Mutating a minibinder against a DUF2703 domain-containing protein

A proline sits in a loop of this bacterial DUF2703 domain-containing protein, just beyond a short helix bearing an arginine and a leucine. A 63-residue minibinder was modelled against that surface and mutated in steps, each starting from the best design so far. All structures and binding effects were computed, and none was tested by experiment.

Target sequence: MRIELLYYPECPSHERALELLRDALALEGIDAPIEVIRIDTQQQAEQYRFVGSPTIRIDGREVQPQPHLPYRLTCRAFLHEDGRLSPLPSLATLRAALRNTHPEGGDEDGNRSIGI

Starting binder: GVEELKEIMERYNLDFPDEFDYSDEEMIAFIKSMLEQLGIDPELFTEEDYKMAVEYYKEKKKQ

Predicted complex (target, then binder):
């Protein structure tokens, strides 16, 4: 398993993201190194397809990809499952990405739309 | 104005996780980046607007 954390040093969240990613690995029982990649220039942002800090890739798959965004030296926002917008992905999002779970997961509950 | 900024932050339920002690400057930088991602020019708001929005966020979180 290849894990990459790409960051832009003017955005303060990358150390927090690294800590969170280590927590997710421990919870999933995965012993894999995290490759930390510093993005300093626009050329590097383009080379690494970096849309903002932090960017997390697991086996080349980006956690919560935003393909409509330009490659830029900027901070990134993540949408959590509860509708919150945060500078970090949720622990649940990271754990699901480590398990390689599809967004539609095997549990598409059309009949559960009738919530009480 | 600041009311519009508060509305955006409320609409997106903006959250800075408590375990990671964010400074006011860090919160403002993230809010500006969030606005850019939404297609909103951050210069539509003054630095006072951002400070007041961060104060509003902190006040709400006390509850």
């Amino acid at each position: 398993m290849r894990i990459e954390l790409l960051y832009y040093p003017e955005c303060p969240s990358h150390e927090r993201a690294l800590e969170l990613l280590r927590d997710a690995l421990a919870l999933e029982g995965i012993d894999a190194p995290i490759e930390v990649i510093r993005i300093d220039t626009q050329q590097q942002a383009e080379q690494y397809r970096f849309v903002g800090s932090p960017t997390i890739r697991i086996d080349g798959r980006e956690v919560q990809p935003q393909p409509h965004l330009p490659y830029r030296l900027t901070c990134r926002a993540f949408l959590h499952e509860d509708g919150r917008l945060s500078p970090l992905p949720s622990l649940a999002t990271l754990r699901a990405a480590l398990r390689n779970t599809h967004p539609e997961g095997g549990d598409e509950d059309g009949n559960r739309s009738i919530g009480i | 104005g600041v009311e519009e900024l508060k509305e955006i932050m409320e609409r997106y339920n903006l959250d800075f996780p408590d375990e990671f002690d964010y400074s006011d400057e860090e919160m403002i930088a993230f809010i500006k980046s969030m606005l850019e991602q939404l297609g909103i020019d951050p210069e539509l708001f003054t630095e006072e607007d951002y400070k007041m929005a961060v104060e509003y966020y902190k006040e709400k979180k006390k509850q």

The proline, target Pro87, was surrounded by binder Phe16, Tyr22 and Phe30. The loop after the binder's first helix ran from target Arg84 and Leu85 across to Arg16, while its second helix lay against target Pro12, Cys75 and Ala77.

The first step combined binder mutations Tyr12→Asn, Glu19→Lys and Gln37→His. Tyr12, in the first helix, rested on target Leu85, their backbones hydrogen-bonded. Glu19, in the loop, had no lasting contact, and Gln37, in the second helix, lay against target Leu69 and Ala77. Were the binder to take on all three, the predicted result would be essentially no change in binding. The variant could not be placed reliably on the target, so its contacts offered no explanation, and the starting design was retained.

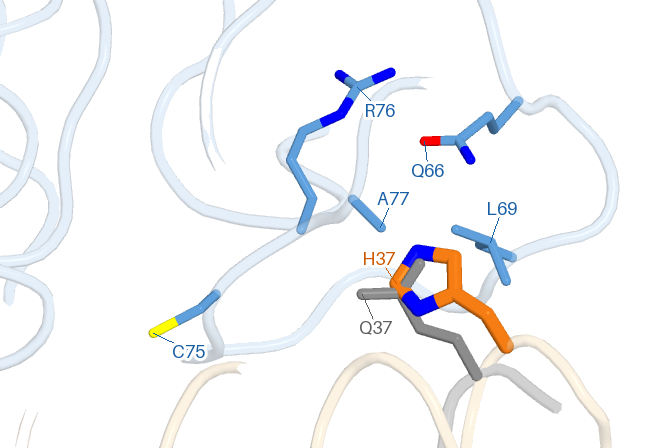
Binder Gln37→His near target Gln66, Leu69, Cys75, Arg76 and Ala77, with the old side chain gray, the new one orange and target residues blue. Dashes in these pictures mark polar contacts in a single prediction; only those that persist from model to model count as bonds in the text.

Next came Phe20→Tyr in the loop, with Ala29→Ile and Met34→Phe in the second helix. Phe20 leaned on target Arg16 and Leu88, Met34 met Leu85, and Ala29 had no regular partner. The prediction listed their effect on binding as strongly favorable, and all three were carried forward. Tyr20 preserved the packing and added a backbone hydrogen bond to target Arg16, Phe34 stayed on Leu85, and Ile29 grazed Glu10, Pro12 and Cys75. Larger hydrophobic side chains may have filled the interface better, though no single mutation could be credited.

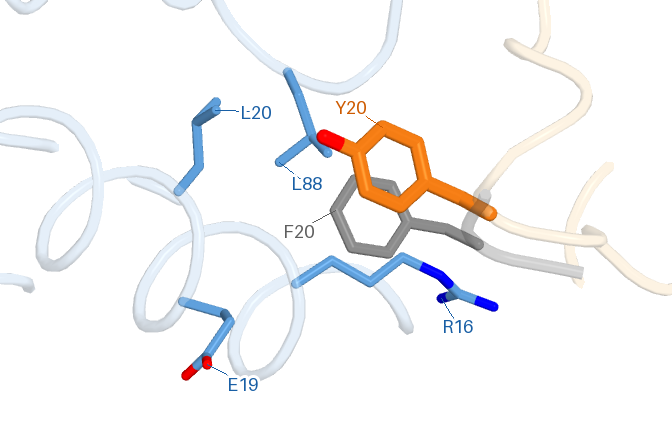
Binder Phe20→Tyr beside target Arg16, Glu19, Leu20 and Leu88.

Leu14→Val shortened a binder loop residue that sat against target Leu85. In its presence, modelled binding appeared unaffected, and leucine was kept. Valine only brushed Leu85, which suggested that close packing here was dispensable.

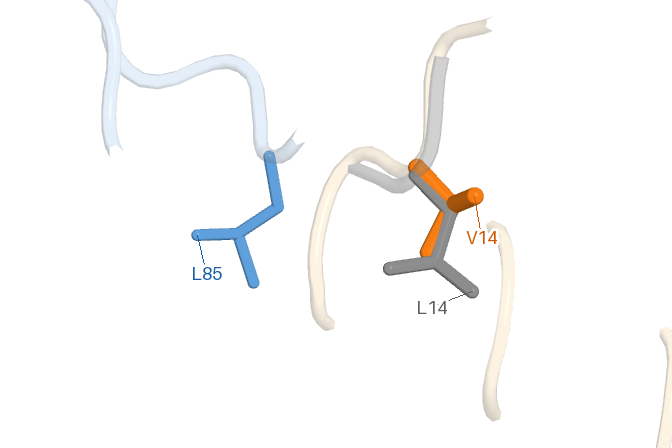
Binder Leu14→Val next to target Leu85.

The fourth step repeated Leu14→Val alongside Glu10→Gln in the binder's first helix and Met52→Leu in its third. Of the old residues, only Leu14 consistently touched the target, at Leu85. Binding was computed to be about the same, and the set was not adopted. Gln10 and Leu52 stayed out of the interface, Val14 again skimmed Leu85, and a new contact between binder Asn13 and target Gly83 brought no evident benefit.

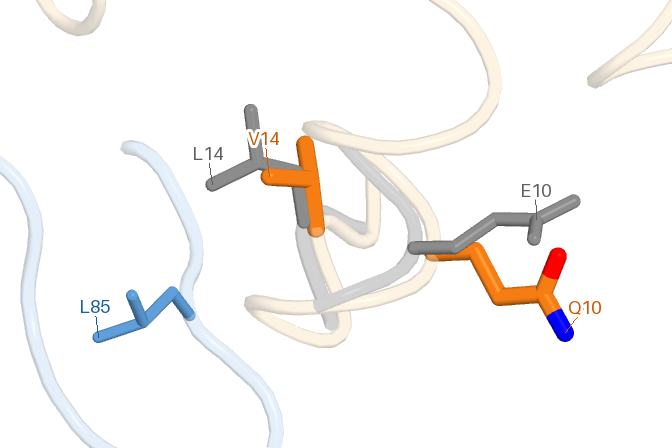
Binder Leu14→Val and Glu10→Gln, with target Leu85.

Leu14→Asp then replaced the same neighbour of target Leu85 with an acid. For the modelled complex, this was a sharply affinity-reducing change, and it was discarded. No dependable binding arrangement emerged. Since valine had been tolerated, the likelier problem was charge rather than size: a carboxylate beside a leucine gives up water without gaining a polar partner.

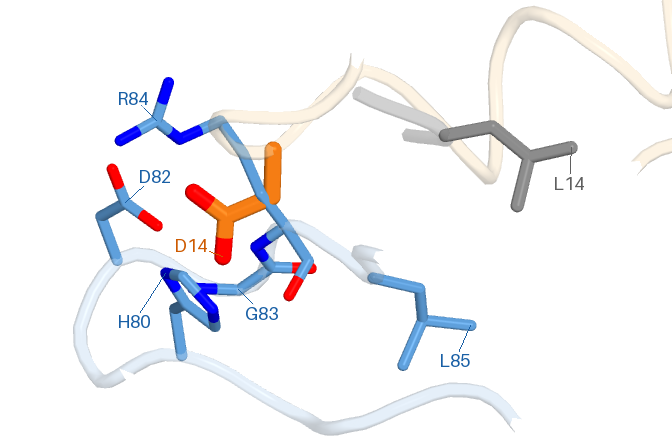
Binder Leu14→Asp laid onto the earlier design's pose, near target His80, Asp82, Gly83, Arg84 and Leu85.

The sixth step joined Tyr20→Met, Asp21→Thr and Glu26→Asp. All three old residues met target Arg16: Tyr20 through packing and a backbone hydrogen bond, Asp21 only faintly, and Glu26, from the second helix, through a salt bridge. Tyr20 also touched target Leu88, and Glu26 touched Pro12. Were the binder to adopt these mutations, a loss of binding would be expected, so they were dropped. Thr21 hydrogen-bonded to Arg16, but Met20 had no settled contact, and Asp26 kept Pro12 without the salt bridge. The new bond probably could not repay the loss of the ring and the longer acid.

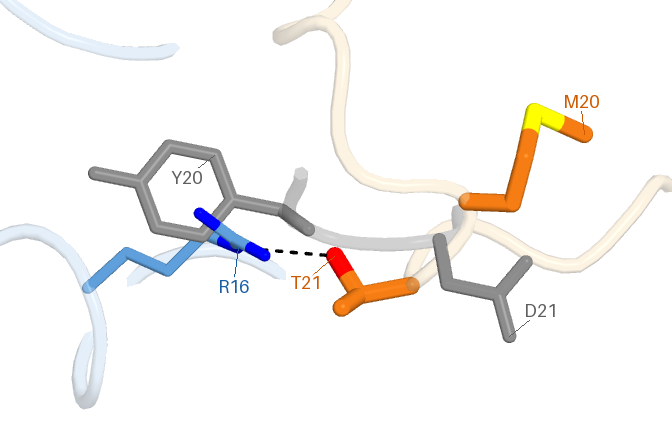
Binder Tyr20→Met and Asp21→Thr at target Arg16, with the old binder laid onto the new pose.

Tyr22→Glu changed a loop residue that hydrogen-bonded to target Ser13 and lay against Arg16 and Pro87. Its predicted effect on binding was unfavorable, and tyrosine stayed. Glu22 made only glancing contact with target Pro12. Binder Tyr20 gained contact with Pro87 but lost its backbone bond to Arg16, and Glu26 lost its salt bridge. An acid near an arginine can look attractive, but the ring seemed to organize its neighbours in a way glutamate could not.

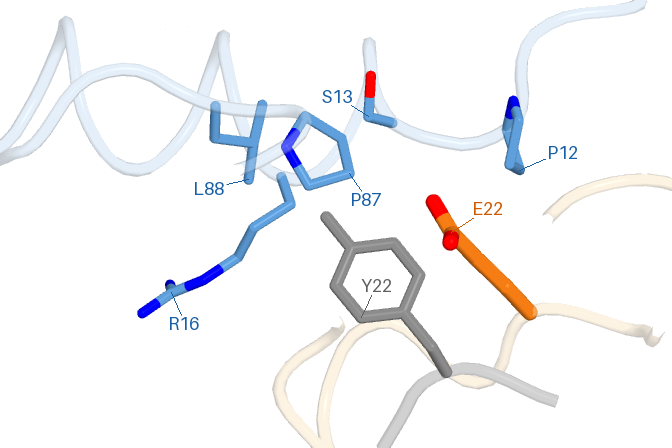
Binder Tyr22→Glu among target Pro12, Ser13, Arg16, Pro87 and Leu88.

Tyr22→Glu was tried again with Tyr20→Arg and Phe30→Tyr. The tyrosines both lay against target Arg16, while Phe30, in the second helix, covered Ala77, Ser86 and Pro87. With these mutations present, predicted binding appeared greatly diminished, and none was kept. The model gave no trustworthy placement. Removing both loop rings and bringing a positive charge near Arg16 was a plausible cause, with the share of Tyr30 unknown.

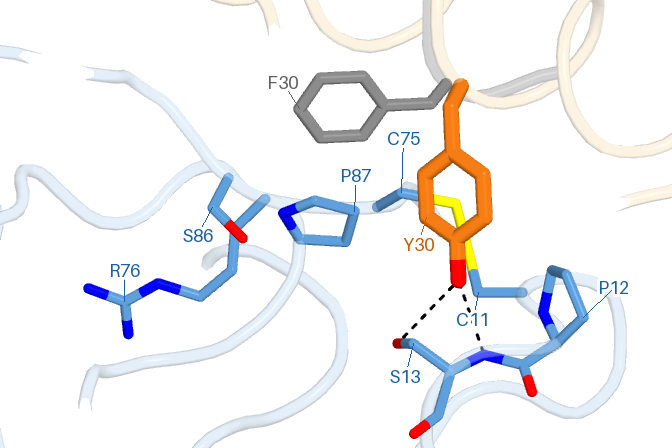
Binder Phe30→Tyr with nearby target residues including Pro12, Cys75, Arg76, Ser86 and Pro87.

The ninth step, Phe16→Val, altered a loop residue resting on target Pro87. The computation gave weaker binding, so phenylalanine remained. Val16 still reached Pro87, but binder Tyr12 came off target Leu85 and binder Asp15 lost a backbone hydrogen bond to Ser86. The large ring may have held the surrounding chain in position.

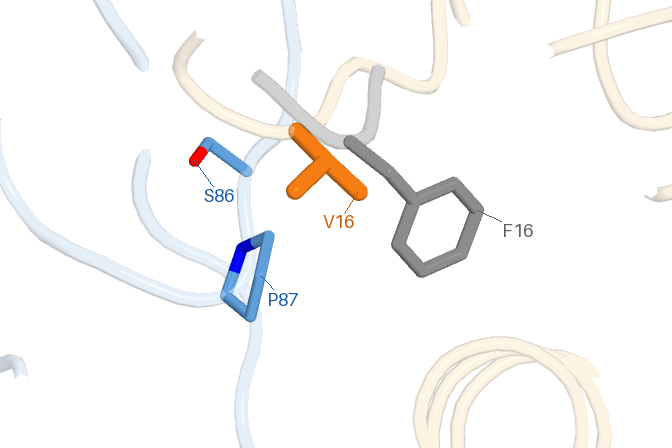
Binder Phe16→Val beside target Ser86 and Pro87.

Asp15→Glu lengthened a loop acid that lay along target Arg84, formed a salt bridge with it, and made backbone hydrogen bonds with Leu85 and Ser86. In the complex, this was predicted to reduce affinity, and it was set aside. Glu15 preserved everything except the bond to Ser86. Charge alone was apparently insufficient, and the shorter side chain may have let the loop sit more snugly.

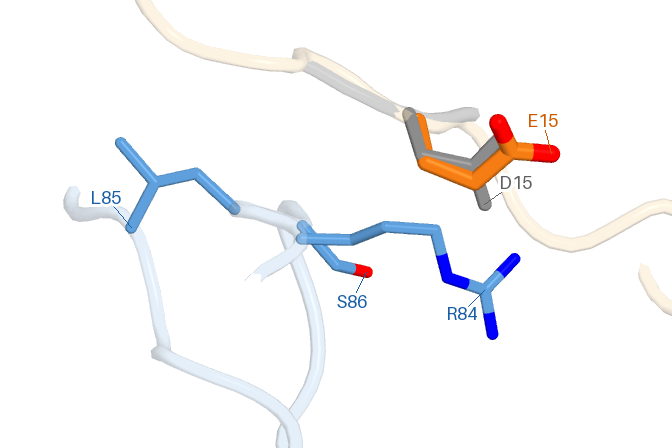
Binder Asp15→Glu alongside target Arg84, Leu85 and Ser86.

Phe30→Trp enlarged the ring lying on target Ala77, Ser86 and Pro87. Were the binder to take on this mutation, the expected result would be improved binding, and it became part of the best design so far. Trp30 spread across target Cys75, Arg76, Ala77 and Pro87 and hydrogen-bonded to the Arg76 backbone. An indole offers both a broader face and an NH donor that phenylalanine lacks, which likely suited this patch of nonpolar surface and accessible backbone.

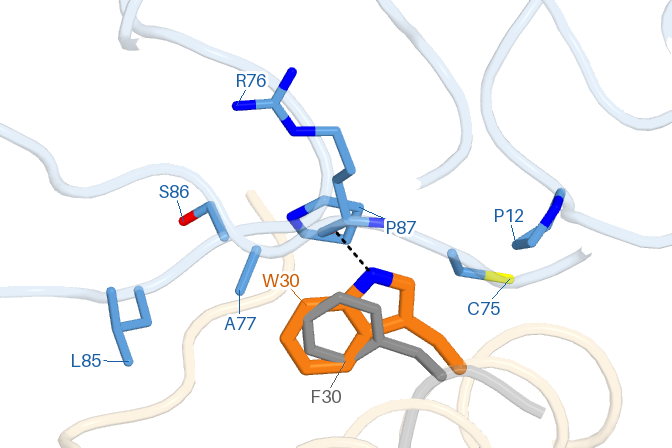
Binder Phe30→Trp among target Pro12, Cys75, Arg76, Ala77, Leu85, Ser86 and Pro87.

The twelfth step brought together Tyr12→Asn, Asp21→Gly and Gln37→Asn. At this point Tyr12 rested on target Leu85, Asp21 grazed Arg16, and Gln37 hydrogen-bonded to the Cys75 backbone. Their computed effect on binding was favorable, and all three were adopted. Asn37 kept that bond, settled against target Thr74 and added hydrogen bonds to Arg72 and Thr74. Gly21 made a backbone bond to target Arg16, Asn12 scarcely reached Leu85, and Trp30 traded packing on Arg76 for Pro12. The shorter amide and a more pliable loop may both have helped, but their contributions were not separated.

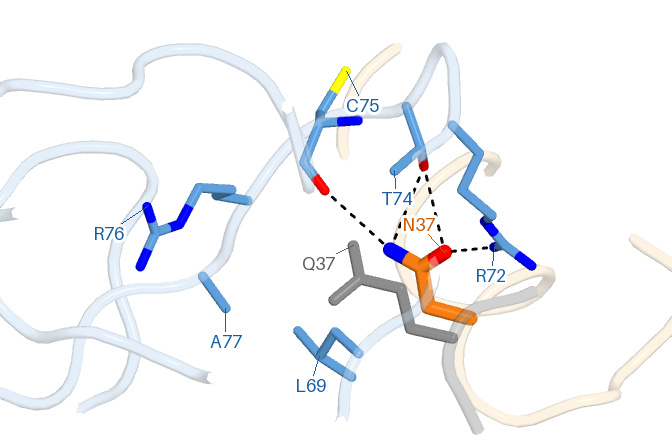
Binder Gln37→Asn near target Leu69, Arg72, Thr74, Cys75, Arg76 and Ala77.

Tyr56→Asn changed a third-helix residue with no persistent target contact. In its presence, predicted binding appeared much the same, and it was not retained. Asn56 also made no lasting contact, as would be expected away from the interface.

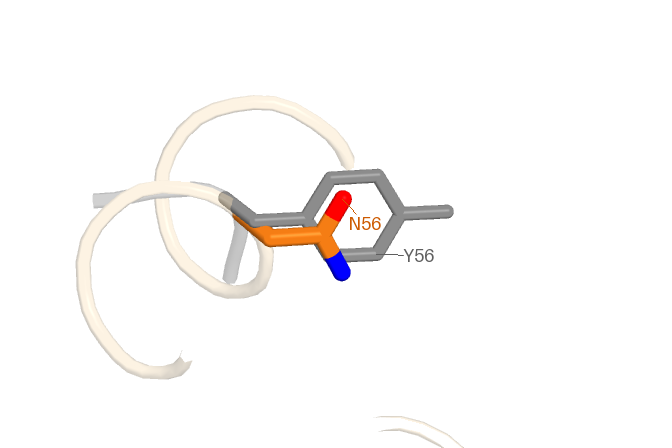
Binder Tyr56→Asn, with no target residue close enough to be drawn.

Pro17→Glu replaced a loop residue that lightly touched target Ser86 and Pro87. Computed binding was essentially unaltered, leaving the best design so far as it stood. Glu17 did form a salt bridge with target Arg84. Such pairs often yield little at a protein surface because water competes for both charges, and losing proline's rigidity may have offset any gain.

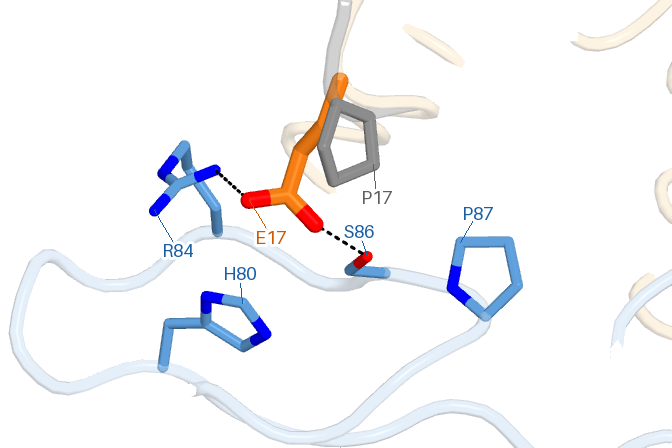
Binder Pro17→Glu near target His80, Arg84, Ser86 and Pro87.

The fifteenth step combined Leu14→Ile, Glu26→Val and Ser33→Leu. Leu14 touched target Leu85, and Glu26 met Pro12 and paired with Arg16. Ser33, in the second helix, sat against target Cys75 and hydrogen-bonded to its backbone and to Thr74. For the complex, this variant was a large predicted loss of affinity and was rejected. Its position on the target was uncertain. Valine and leucine side chains cannot make the polar bonds they displaced, a likely reason, although a cost from Ile14 could not be excluded.

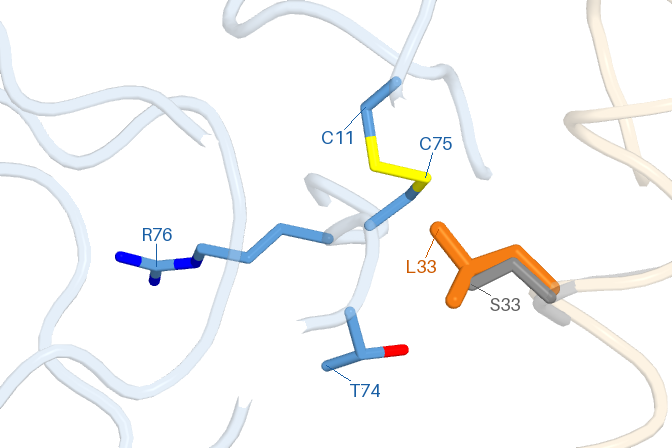
Binder Ser33→Leu laid onto the earlier design's pose, beside target Cys11, Thr74, Cys75 and Arg76.

Tyr22→Ile, Trp30→Leu and Asn37→Ile followed. Tyr22 engaged target Ser13, Arg16 and Pro87; Trp30 spanned Pro12, Cys75, Ala77 and Pro87 while bonding to the Arg76 backbone; and Asn37 bonded to Arg72, Thr74 and Cys75. Were the binder to carry this set, the predicted result would be a severe loss of binding, so it went no further. No convincing docked structure was obtained. Aliphatic side chains presumably could replace neither the flat rings nor the hydrogen bonds.

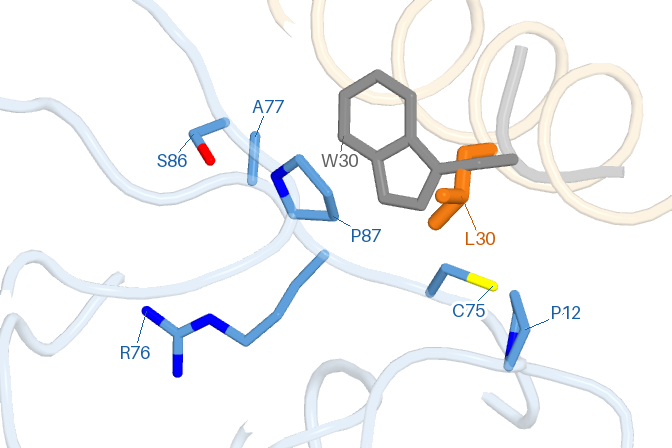
Binder Trp30→Leu among target Pro12, Cys75, Arg76, Ala77, Ser86 and Pro87.

Pro17→Glu returned with two other binder loop mutations, Glu19→Lys and Ser23→Thr. Pro17 skimmed target Ser86 and Pro87, and the others had no stable partner on the target. The prediction rated the combined effect on binding as favorable, and all three were carried forward. Glu17 again paired with target Arg84, while Lys19 and Thr23 remained unengaged. Because Pro17→Glu alone had been neutral, the contacts did not explain the gain. A shift in loop shape or charge balance was one possibility.

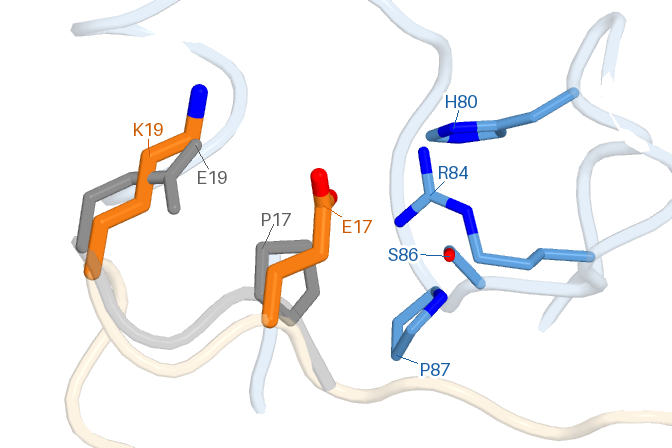
Binder Pro17→Glu and Glu19→Lys, with target His80, Arg84, Ser86 and Pro87.

The eighteenth step made Lys51→Arg, Lys60→Arg and Lys62→Ala in the third helix, where none of these lysines held on to the target. In their presence, modelled binding appeared unaffected, and the lysines were kept. The replacements found no steady partners either, probably because this helix lay outside the binding face.

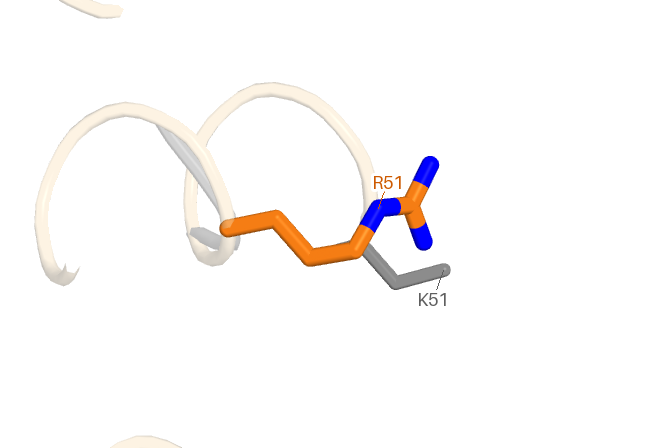
Binder Lys51→Arg, with no target residue near enough to be drawn.

The best design overall came from the seventeenth step and carried Tyr12→Asn, Pro17→Glu, Glu19→Lys, Phe20→Tyr, Asp21→Gly, Ser23→Thr, Ala29→Ile, Phe30→Trp, Met34→Phe and Gln37→Asn. It was predicted to bind far better than the start, with a confidently modelled interface.

Final binder: GVEELKEIMERNNLDFEDKYGYTDEEMIIWIKSFLENLGIDPELFTEEDYKMAVEYYKEKKKQ

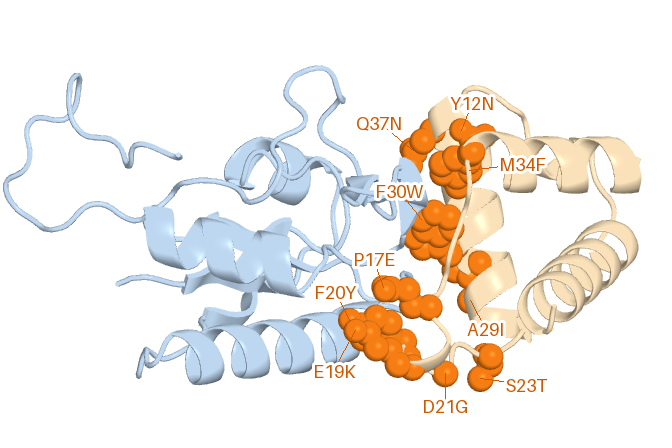
The whole final complex, with the target pale blue, the binder pale orange and side chains that differ from the start as orange spheres.

The predictions favored a binder whose loop and second helix surrounded target Pro87 with aromatic rings: Phe16, Tyr22 and Trp30, the last being the only mutation to improve predicted binding on its own. Around target Arg16, they favored binder Tyr20 and Tyr22 with Glu26 supplying the opposite charge. Along target Arg84 to Ser86, they preferred aspartate to glutamate at binder position 15, and nonpolar residues, Leu14 and Phe34, against Leu85. Near target Arg72, Thr74 and Cys75, they favored small hydrogen-bonding side chains, binder Ser33 and Asn37. The evidence for binder positions 20, 26, 33, 34 and 37 came only from combined mutations and was correspondingly less certain.

The predictions argued against an acid at binder position 14 or 22, against shrinking the interface rings, and against exchanging the second helix's polar contacts for aliphatic ones. Third-helix mutations made little difference, as did an extra salt bridge to target Arg84 by itself. What the models favored was broad aromatic packing, bordered by polar groups of a length that matched their partners.